A phenylalanine on a helix, next to a second phenylalanine and flanked by arginines and an acidic loop, is the most distinctive residue of this site on the HTH cro/C1-type domain-containing protein. The binder is an antibody Fv. Every structure, gain and loss described here comes from computation rather than measurement.

Target sequence: MKKNLKIQNNIRRLRFFADEMTQQELAFKAGISRQTVIAMEAGKYSPSLELAFRIAEVFKVDITEVFSYKKI

Starting design: VH: QVQLVQSGAEVKKPGSSVKVSCKASGGTSDFVKTSWVRQAPGQGLEYLGWILDVSGKTKYNEKFKGRVTITADKSTSTAYMELSSLRSEDTAVYYCARDTLILVTGKIEEYWGQGTMVTVSS VL: DVVMTQSPLSLPVTLGQPASISCRSSQSLLKRFGNSRLYWFQQRPGQSPRRLIYKVSNRDSGVPDRFSGSGSGTDFTLKISRVEAEDVGVYYCMQRRNGLGTFGQGTKLEIK

Structure prediction before any mutation:
């Protein structure tokens, strides 16, 4: 049963470190909608593995710096 | 709420260095960015540079290239600015300004220290 | 570098009357994504600076609603709808187009 495991993300902090990148700018660079970025930051959208790697590439960091899998 | 307390006033000779500290008091230690700004007597405001407290990434004003070093110590909630090769025109009040990022809203709250007078004279 | 030019540099105002401060940048502050990085600061006599407005028009926490910011491109304005005694001080615009800020020269607001 997996309901105690949730993907956590560091996107809002990473956008701040990337010269205060907006959600719209991240959406553009990652090839997704702004609404998807908003939902992802709020923990209401789980990205595909491919999308997760694209986001990590936008920030030029390891995927584990962007997303983590946390037992809650 | 949050107060930033800077180190005390300093009198320095030309050619020496000064290191000013900026410590959070009265609440939060979750700062993400620390900026340093100076104000010469009767003059306006001028950035020296900033540091992203966690990553240690810095950016400096080219006017001060090579003379300014900005550091941060998360464990003590303290940031530092060191200015070397002091000249009389470096006489100013030096301020720290520190940002916290509210993760829920994405809003940045900004706090300022009380200022540190640095006087450079022979 | 981006130069910020404020006008006027000295602004005597009667209590209760409106005040307006202009800020012009030497280069456009338009962004493809998000609002221009244009900020307004207040420095009361003997005090540290305080940010009033961030990203053109957003008031910081605890800033009275008589303060408003507007503008686009190269031209920006800070307005005080009704000046109060505590508003005395120097007002600075600041831009952060390239990640490090530059301030305008300041506008000294005084009660006449």
């Amino acid at each position: 049963m997996k309901k105690n495991l949730k993907i956590q993300n560091n996107i809002r902090r990473l956008r701040f470190f990337a010269d205060e990148m907006t959600q719209q700018e991240l959406a553009f660079k990652a090839g997704i909608s702004r609404q998807t970025v908003i939902a992802m930051e709020a923990g209401k959208y789980s990205p595909s593995l491919e999308l997760a790697f694209r986001i990590a590439e936008v920030f030029k960091v390891d995927i584990t710096e962007v997303f983590s899998y946390k037992k809650i | 709420q949050v107060q930033l307390v800077q180190s005390g006033a300093e009198v320095k000779k030309p050619g020496s260095s000064v290191k000013v500290s900026c410590k959070a008091s009265g609440g939060t230690s979750d700062f993400v960015k620390t900026s340093w700004v100076r104000q010469a007597p009767g003059q306006g405001l001028e950035y020296l540079g900033w540091i992203l407290d966690v990553s240690g990434k810095t950016k400096y004003n080219e006017k001060f290239k090579g003379r300014v070093t900005i550091t941060a110590d998360k464990s003590t909630s303290t940031a530092y600015m060191e200015l070397s090769s002091l000249r009389s025109e470096d006489t100013a009040v030096y301020y720290c300004a520190r940002d916290t990022l509210i993760l829920v809203t994405g809003k940045i709250e900004e706090y300022w220290g009380q200022g540190t007078m640095v006087t450079v004279s022979s | 570098d981006v130069v910020m030019t404020q006008s006027p540099l000295s602004l005597p105002v009667t209590l209760g009357q409106p005040a307006s401060i202009s800020c012009r940048s030497s280069q456009s502050l338009l962004k493809r994504f998000g609002n221009s990085r244009l900020y307004w600061f207040q420095q009361r006599p003997g005090q540290s600076p305080r940010r009033l407005i961030y990203k053109v028009s957003n008031r910081d926490s605890g800033v009275p609603d008589r303060f408003s910011g507007s503008g686009s491109g190269t031209d920006f304005t800070l307005k005080i709808s009704r000046v109060e005694a505590e508003d005395v001080g120097v007002y600075y615009c600041m831009q952060r187009r390239n990640g490090l800020g530059t301030f305008g020269q300041g506008t000294k607001l005084e009660i006449k």

Numbering is sequential along each chain, and binder residues are marked heavy-chain or light-chain. At the start, the heavy chain covers the two rings, target Phe16 and Phe17, and reaches target Arg12 and Arg13. The light chain meets target Asp19 and Glu20 with basic side chains and rests against target Gln24, Glu25 and Phe28. This design is the first running best.

Trial 1, light-chain R32W+G99Y, gives a large predicted loss. In the running best, light-chain Arg32 lies against target Phe28, and light-chain Gly99 grazes target Asp19. The variant cannot be placed reliably on the target, so crowding by the new rings is only a possible explanation.

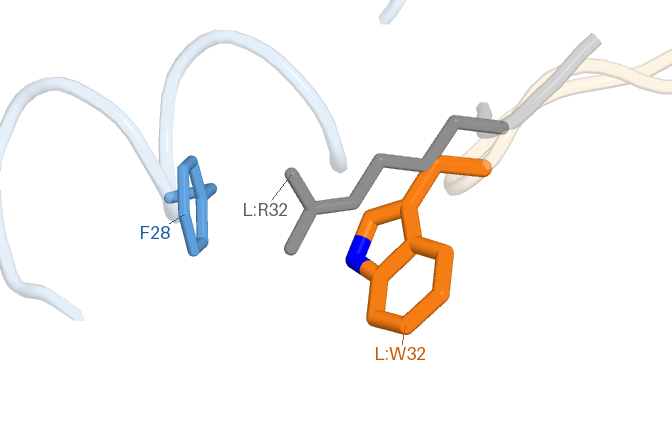
Light-chain R32W beside target Phe28, with the old side chain gray, the new one orange and the target blue. In every panel, a dashed line is a polar contact in that particular model; the discussion ignores those that don't recur across predictions.

Trial 2, heavy-chain L103K+T105V+G106S+I108V, is computed to be unfavorable. Heavy-chain Leu103 sits against target Arg12 and Arg13, where a lysine would bring like charges together. Valine would also shorten heavy-chain Ile108, which contacts target Phe16 and Glu20. Either could matter, but the variant's position is too uncertain to tell.

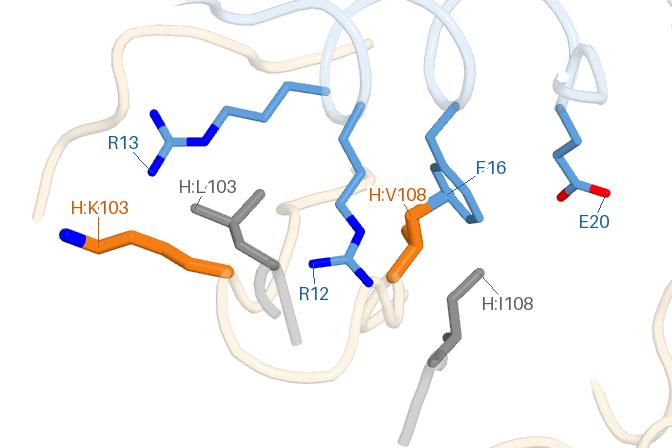
Heavy-chain L103K+I108V with target Arg12, Arg13, Phe16 and Glu20.

In trial 3, heavy-chain S29D+S55A+I108L with light-chain K31R, predicted affinity rises. Heavy-chain Leu108 adds target Phe17 to the isoleucine's contacts. Two previously idle positions engage: heavy-chain Ala55 meets target Glu65, and light-chain Arg31 forms a salt bridge with target Glu25. Heavy-chain Asp29 has no steady partner.

The binder also shifts, bringing heavy-chain Phe31 onto target Asn10, Leu14 and Phe17, while heavy-chain Val54 leaves Phe17 and light-chain Arg37 loses its salt bridge to target Asp19. The gain may reflect this whole rearrangement, and all four replacements enter the running best.

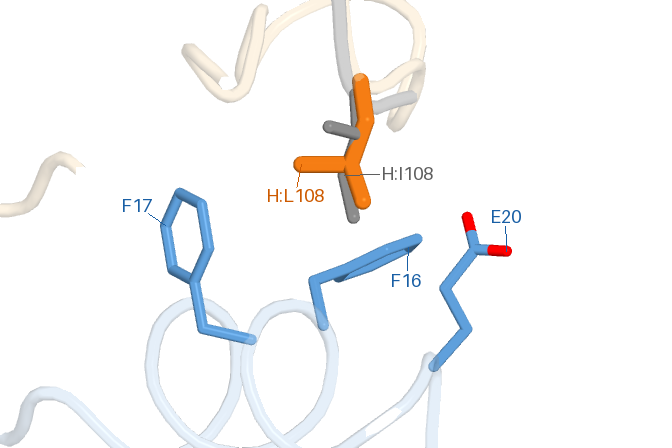
Heavy-chain I108L with target Phe16, Phe17 and Glu20, the old binder overlaid on the new pose.

Trial 4 combines heavy-chain A55Q+L101E with light-chain R31H+R96N, and predicted affinity falls sharply. No dependable pose emerges. Heavy-chain Leu101 normally lies against target Arg13, Phe16 and Phe17, and burying a carboxylate by those rings is plausibly costly. Histidine, shorter and mostly neutral, is also unlikely to preserve light-chain Arg31's salt bridge.

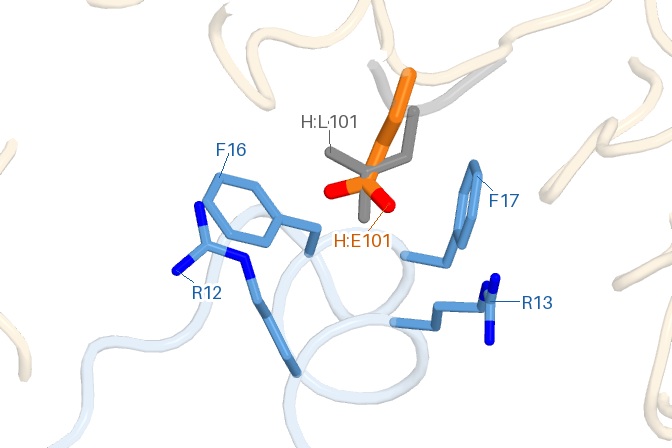
Heavy-chain L101E with target Arg12, Arg13, Phe16 and Phe17, the variant overlaid on the earlier pose.

Trial 5, heavy-chain F31Y+L108I, brings a predicted loss. The tyrosine keeps target Arg13 and Phe17 but gives up Asn10 and Leu14, while the restored isoleucine no longer reaches Phe17. Heavy-chain Ala55 also leaves target Glu65. Both replacements are conservative, which suggests that the fit here is sensitive to an added hydroxyl, a moved branch point or both.

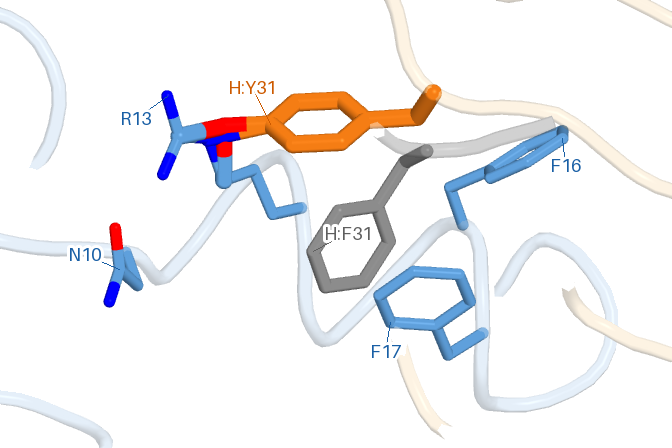
Heavy-chain F31Y with target Asn10, Arg13, Phe16 and Phe17, the old binder overlaid on the new pose.

Trial 6 pairs heavy-chain G106P with light-chain K55S and is computed to be unfavorable. The proline settles against target Phe16, which the glycine only brushes. However, the short, neutral serine loses the lysine's salt bridge to target Glu20, and light-chain Arg37 loses its hydrogen bond to that residue's backbone. A new bond from light-chain Tyr39 to Glu20 apparently does not compensate.

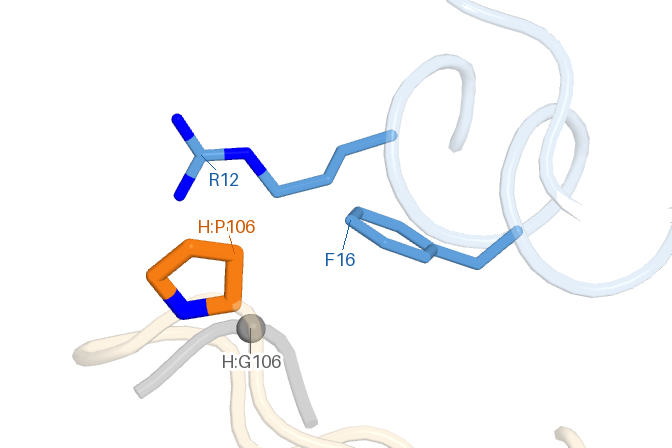
Heavy-chain G106P with target Arg12 and Phe16.

In trial 7, heavy-chain L101G+L108V, the predicted loss is large. Both leucines cover target Phe16 and Phe17 in the running best. Removing one side chain and shortening the other probably strips nonpolar cover from the rings, although there is no trustworthy pose to confirm it.

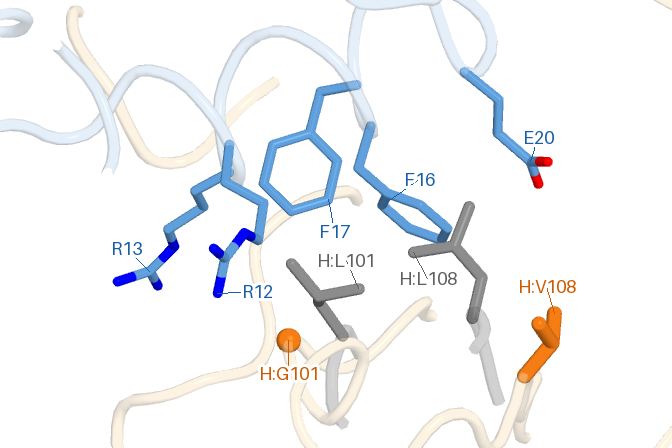
Heavy-chain L101G+L108V with target Arg12, Arg13, Phe16, Phe17 and Glu20.

Trial 8, heavy-chain F31Y+D99N with light-chain R31K+F33N, is computed to be strongly unfavorable. It removes the light-chain Phe33 ring that spans target Gln24, Glu25 and Phe28, and it alters both the arginine paired with Glu25 and the heavy-chain ring on target Leu14. The variant's placement is unresolved, and the blame cannot be divided.

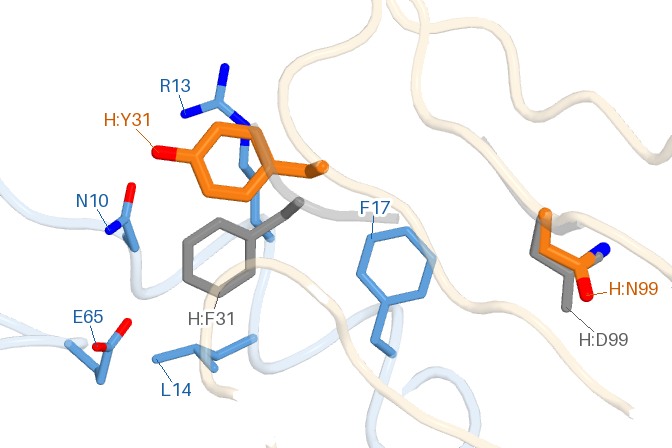
Heavy-chain F31Y+D99N with target Asn10, Arg13, Leu14, Phe17 and Glu65, the variant overlaid on the earlier pose.

With heavy-chain F31R+L103P in trial 9, predicted affinity falls steeply. Arginine would put a positive charge where a ring rests on target Arg13, Leu14 and Phe17. Proline restricts the backbone and lacks an amide hydrogen, so it could disturb heavy-chain Leu103's backbone hydrogen bond to target Arg12. Both ideas are inferences, since the modelled complex is unreliable.

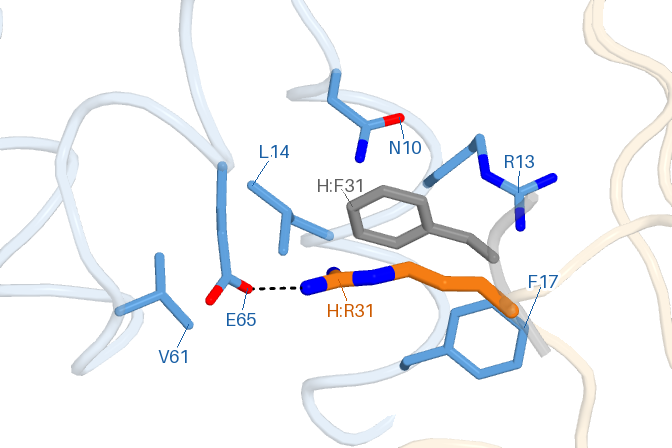
Heavy-chain F31R with target Asn10, Arg13, Leu14, Phe17, Val61 and Glu65.

Trial 10, heavy-chain K33M+K57N, yields a predicted loss. Methionine preserves the contact with target Phe17. Asparagine, however, loses heavy-chain Lys57's hydrogen bond to the backbone of target Phe59 and only skims Lys60 and Val61, suggesting that it is too short for this loop. Heavy-chain Leu103's backbone bond to target Arg12 also disappears.

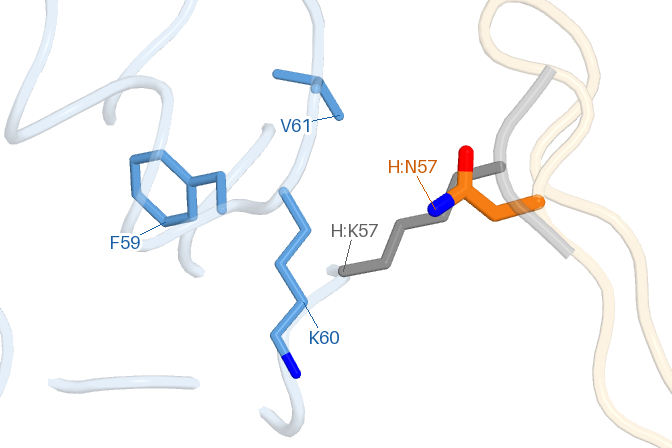
Heavy-chain K57N with target Phe59, Lys60 and Val61.

Trial 11, heavy-chain V54F with light-chain R96T, is computed to be favorable. Where the valine hardly reaches target Glu65, the phenylalanine lies against Leu14, Phe17 and Glu65. The threonine turns a marginal contact with target Asp19 into a hydrogen bond, and light-chain Tyr39 bonds to target Glu20. Heavy-chain Leu101 and Leu108 release Phe17, but the new packing and polar contacts seem to outweigh that. Both replacements are carried forward.

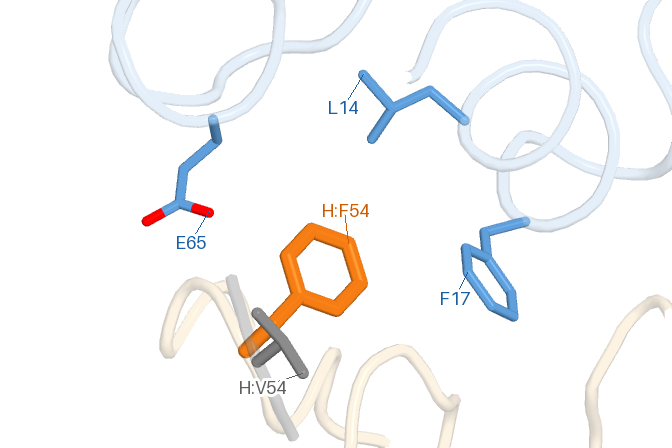
Heavy-chain V54F with target Leu14, Phe17 and Glu65.

Trial 12, heavy-chain V32M+F54G+T100L+L101W, produces a large predicted loss. Glycine forfeits the contacts of heavy-chain Phe54, and tryptophan keeps target Arg12 but not the leucine's hold on Arg13 and Phe16. Methionine picks up those two, yet the binder moves, and heavy-chain Asp29 loses the salt bridge it makes with target Arg13 in the running best. The missing ring and added bulk may both contribute.

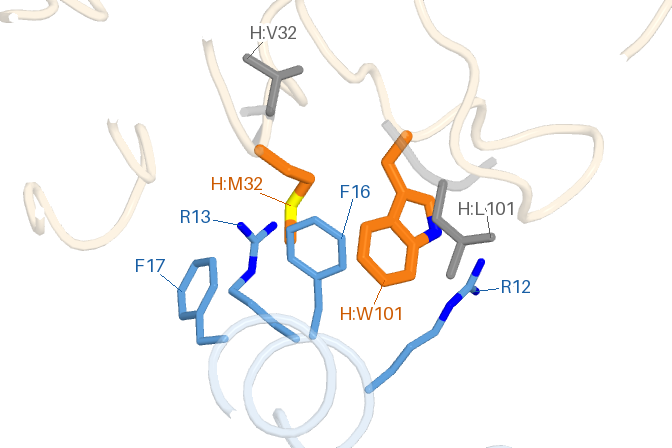
Heavy-chain V32M+L101W with target Arg12, Arg13, Phe16 and Phe17, the old binder overlaid on the new pose.

In trial 13, heavy-chain K57R+T105E, predicted affinity falls a long way. Arginine keeps the bond to the backbone of target Phe59 but brings its charge close to Lys60, which may be repulsive. The glutamate, like the threonine before it, makes no lasting contact. Elsewhere, heavy-chain Phe54 leaves target Glu65, heavy-chain Leu103 leaves target Arg13, and light-chain Tyr39 loses its bond to target Glu20.

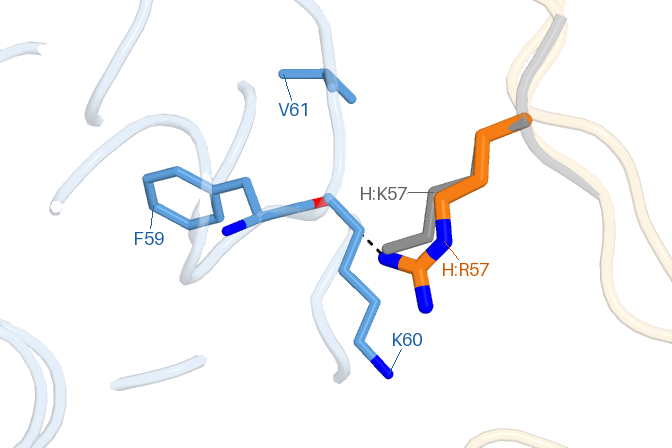
Heavy-chain K57R with target Phe59, Lys60 and Val61.

Trial 14, heavy-chain D99W with light-chain N98D, gives a predicted gain. Tryptophan contacts target Phe16 as the aspartate does, but an indole is probably a better neighbor for that ring than a carboxylate. Light-chain Asp98 gains a backbone hydrogen bond to target Asp19. Heavy-chain Lys33 now bonds to the backbone of target Phe17, and light-chain Arg51, in the framework, forms a salt bridge with target Glu20. Both replacements join the running best, their separate contributions unknown.

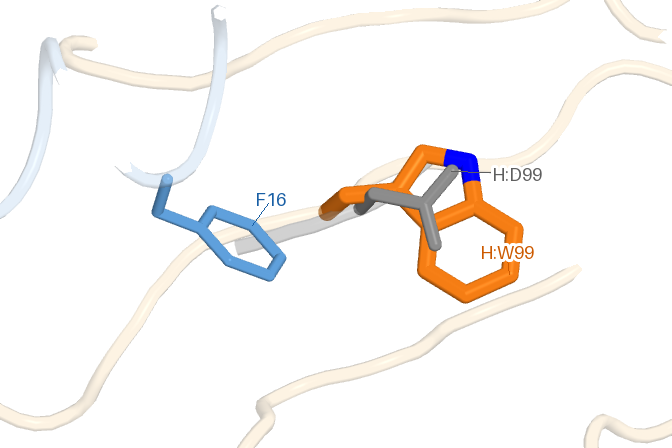
Heavy-chain D99W with target Phe16.

Trial 15, heavy-chain G106D with light-chain R31K, is computed to be unfavorable. The aspartate gains a salt bridge to target Arg12, while the lysine loses the arginine's bridge to target Glu25. The lost pair may be worth more than the new one, or the heavy-chain loop may need glycine's flexibility.

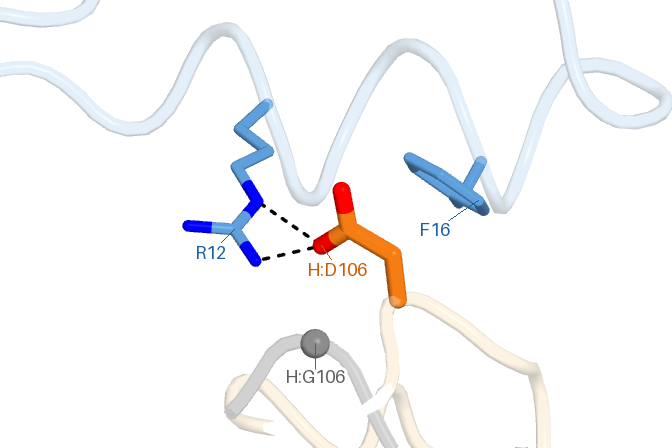
Heavy-chain G106D with target Arg12 and Phe16.

Trial 16 joins heavy-chain K57R+T100V+G106D to light-chain T96R, for a predicted loss. Heavy-chain Asp106 again pairs with target Arg12, and heavy-chain Arg57 again approaches the like charge of target Lys60. The valine loses heavy-chain Thr100's contact with target Phe17, and light-chain Arg96 touches target Asp19 without the threonine's hydrogen bond. The added salt bridge appears insufficient to offset the rest.

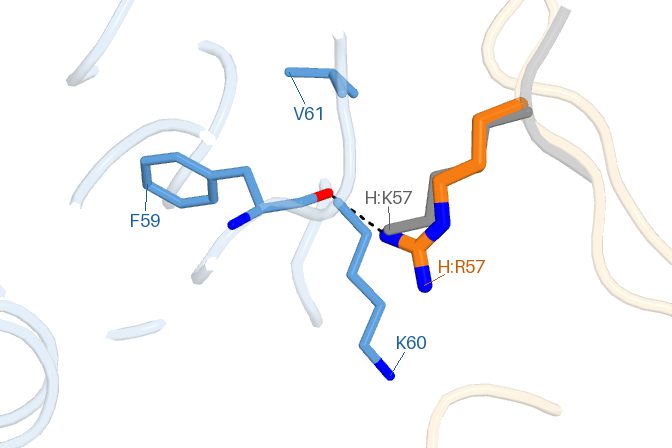
Heavy-chain K57R beside target Phe59, Lys60 and Val61.

With heavy-chain F54W and light-chain T96K in trial 17, predicted affinity falls sharply. Tryptophan stays on target Leu14 and Phe17 and hydrogen-bonds to Glu65. However, heavy-chain Phe31 loses target Asn10 and Leu14, as if displaced by the larger ring, and the salt bridge from heavy-chain Asp29 to target Arg13 breaks. The lysine also gives up the threonine's bond to target Asp19.

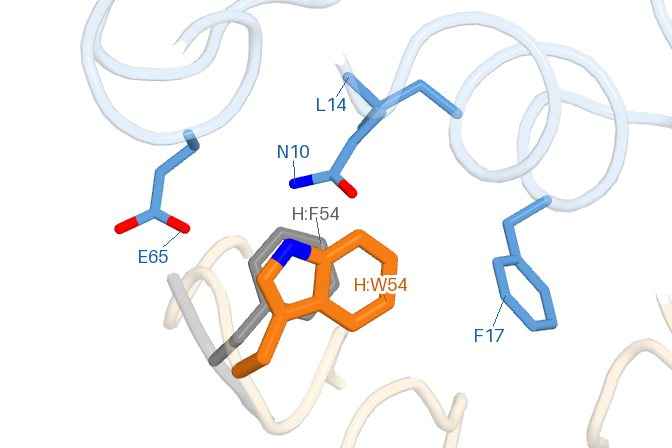
Heavy-chain F54W with target Asn10, Leu14, Phe17 and Glu65.

Trial 18, heavy-chain F31Q+F54Y, is computed to be unfavorable. Both new residues hydrogen-bond to target Asn10, but neither retains the phenylalanines' packing against Leu14 and Phe17. Polar bonds seem a poor exchange for covering this hydrophobic patch.

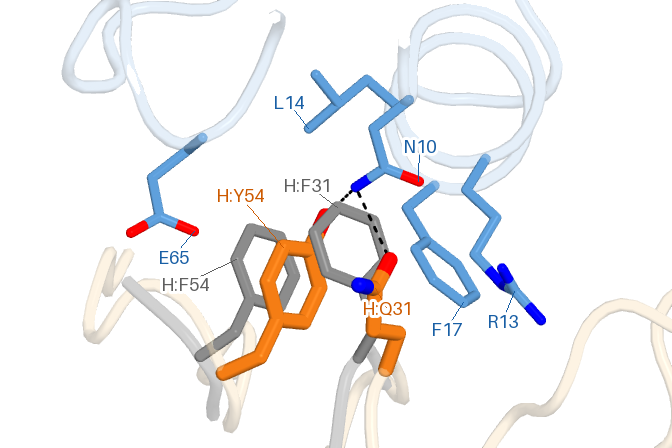
Heavy-chain F31Q+F54Y with target Asn10, Arg13, Leu14, Phe17 and Glu65.

The best design overall is that of trial 14, carrying heavy-chain S29D+V54F+S55A+D99W+I108L and light-chain K31R+R96T+N98D. It shows a large predicted gain over the start, and its interface is modelled with confidence.

Final design: VH: QVQLVQSGAEVKKPGSSVKVSCKASGGTDDFVKTSWVRQAPGQGLEYLGWILDFAGKTKYNEKFKGRVTITADKSTSTAYMELSSLRSEDTAVYYCARWTLILVTGKLEEYWGQGTMVTVSS VL: DVVMTQSPLSLPVTLGQPASISCRSSQSLLRRFGNSRLYWFQQRPGQSPRRLIYKVSNRDSGVPDRFSGSGSGTDFTLKISRVEAEDVGVYYCMQTRDGLGTFGQGTKLEIK

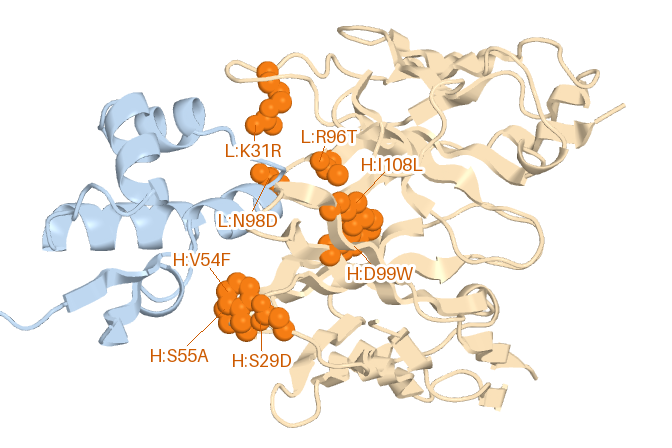
The final complex, with the target pale blue, the binder pale orange and side chains that differ from the start as orange spheres.

The predictions favor close, largely nonpolar cover of the target's aromatic helix. Heavy-chain Phe31 and Phe54 share target Leu14 and Phe17, while heavy-chain Trp99, Leu101 and Leu108 surround target Phe16. At the edges, heavy-chain Asp29 pairs with target Arg13, heavy-chain Leu103 makes a backbone bond to target Arg12, and heavy-chain Lys57 reaches the backbone of target Phe59.

Along the acidic stretch, they favor basic side chains and hydrogen-bond donors: light-chain Arg31 for target Glu25, light-chain Thr96 for target Asp19, and light-chain Arg37, Tyr39, Arg51 and Lys55 around target Glu20. Light-chain Arg32 and Phe33 cover target Phe28.

Because the replacements come in groups, the cautions are tentative for any single position. The predictions argue against shrinking or charging the leucines over target Phe16, making the two heavy-chain phenylalanines larger or more polar, placing arginine beside target Lys60, and accepting a new polar contact at the expense of established packing or salt bridges.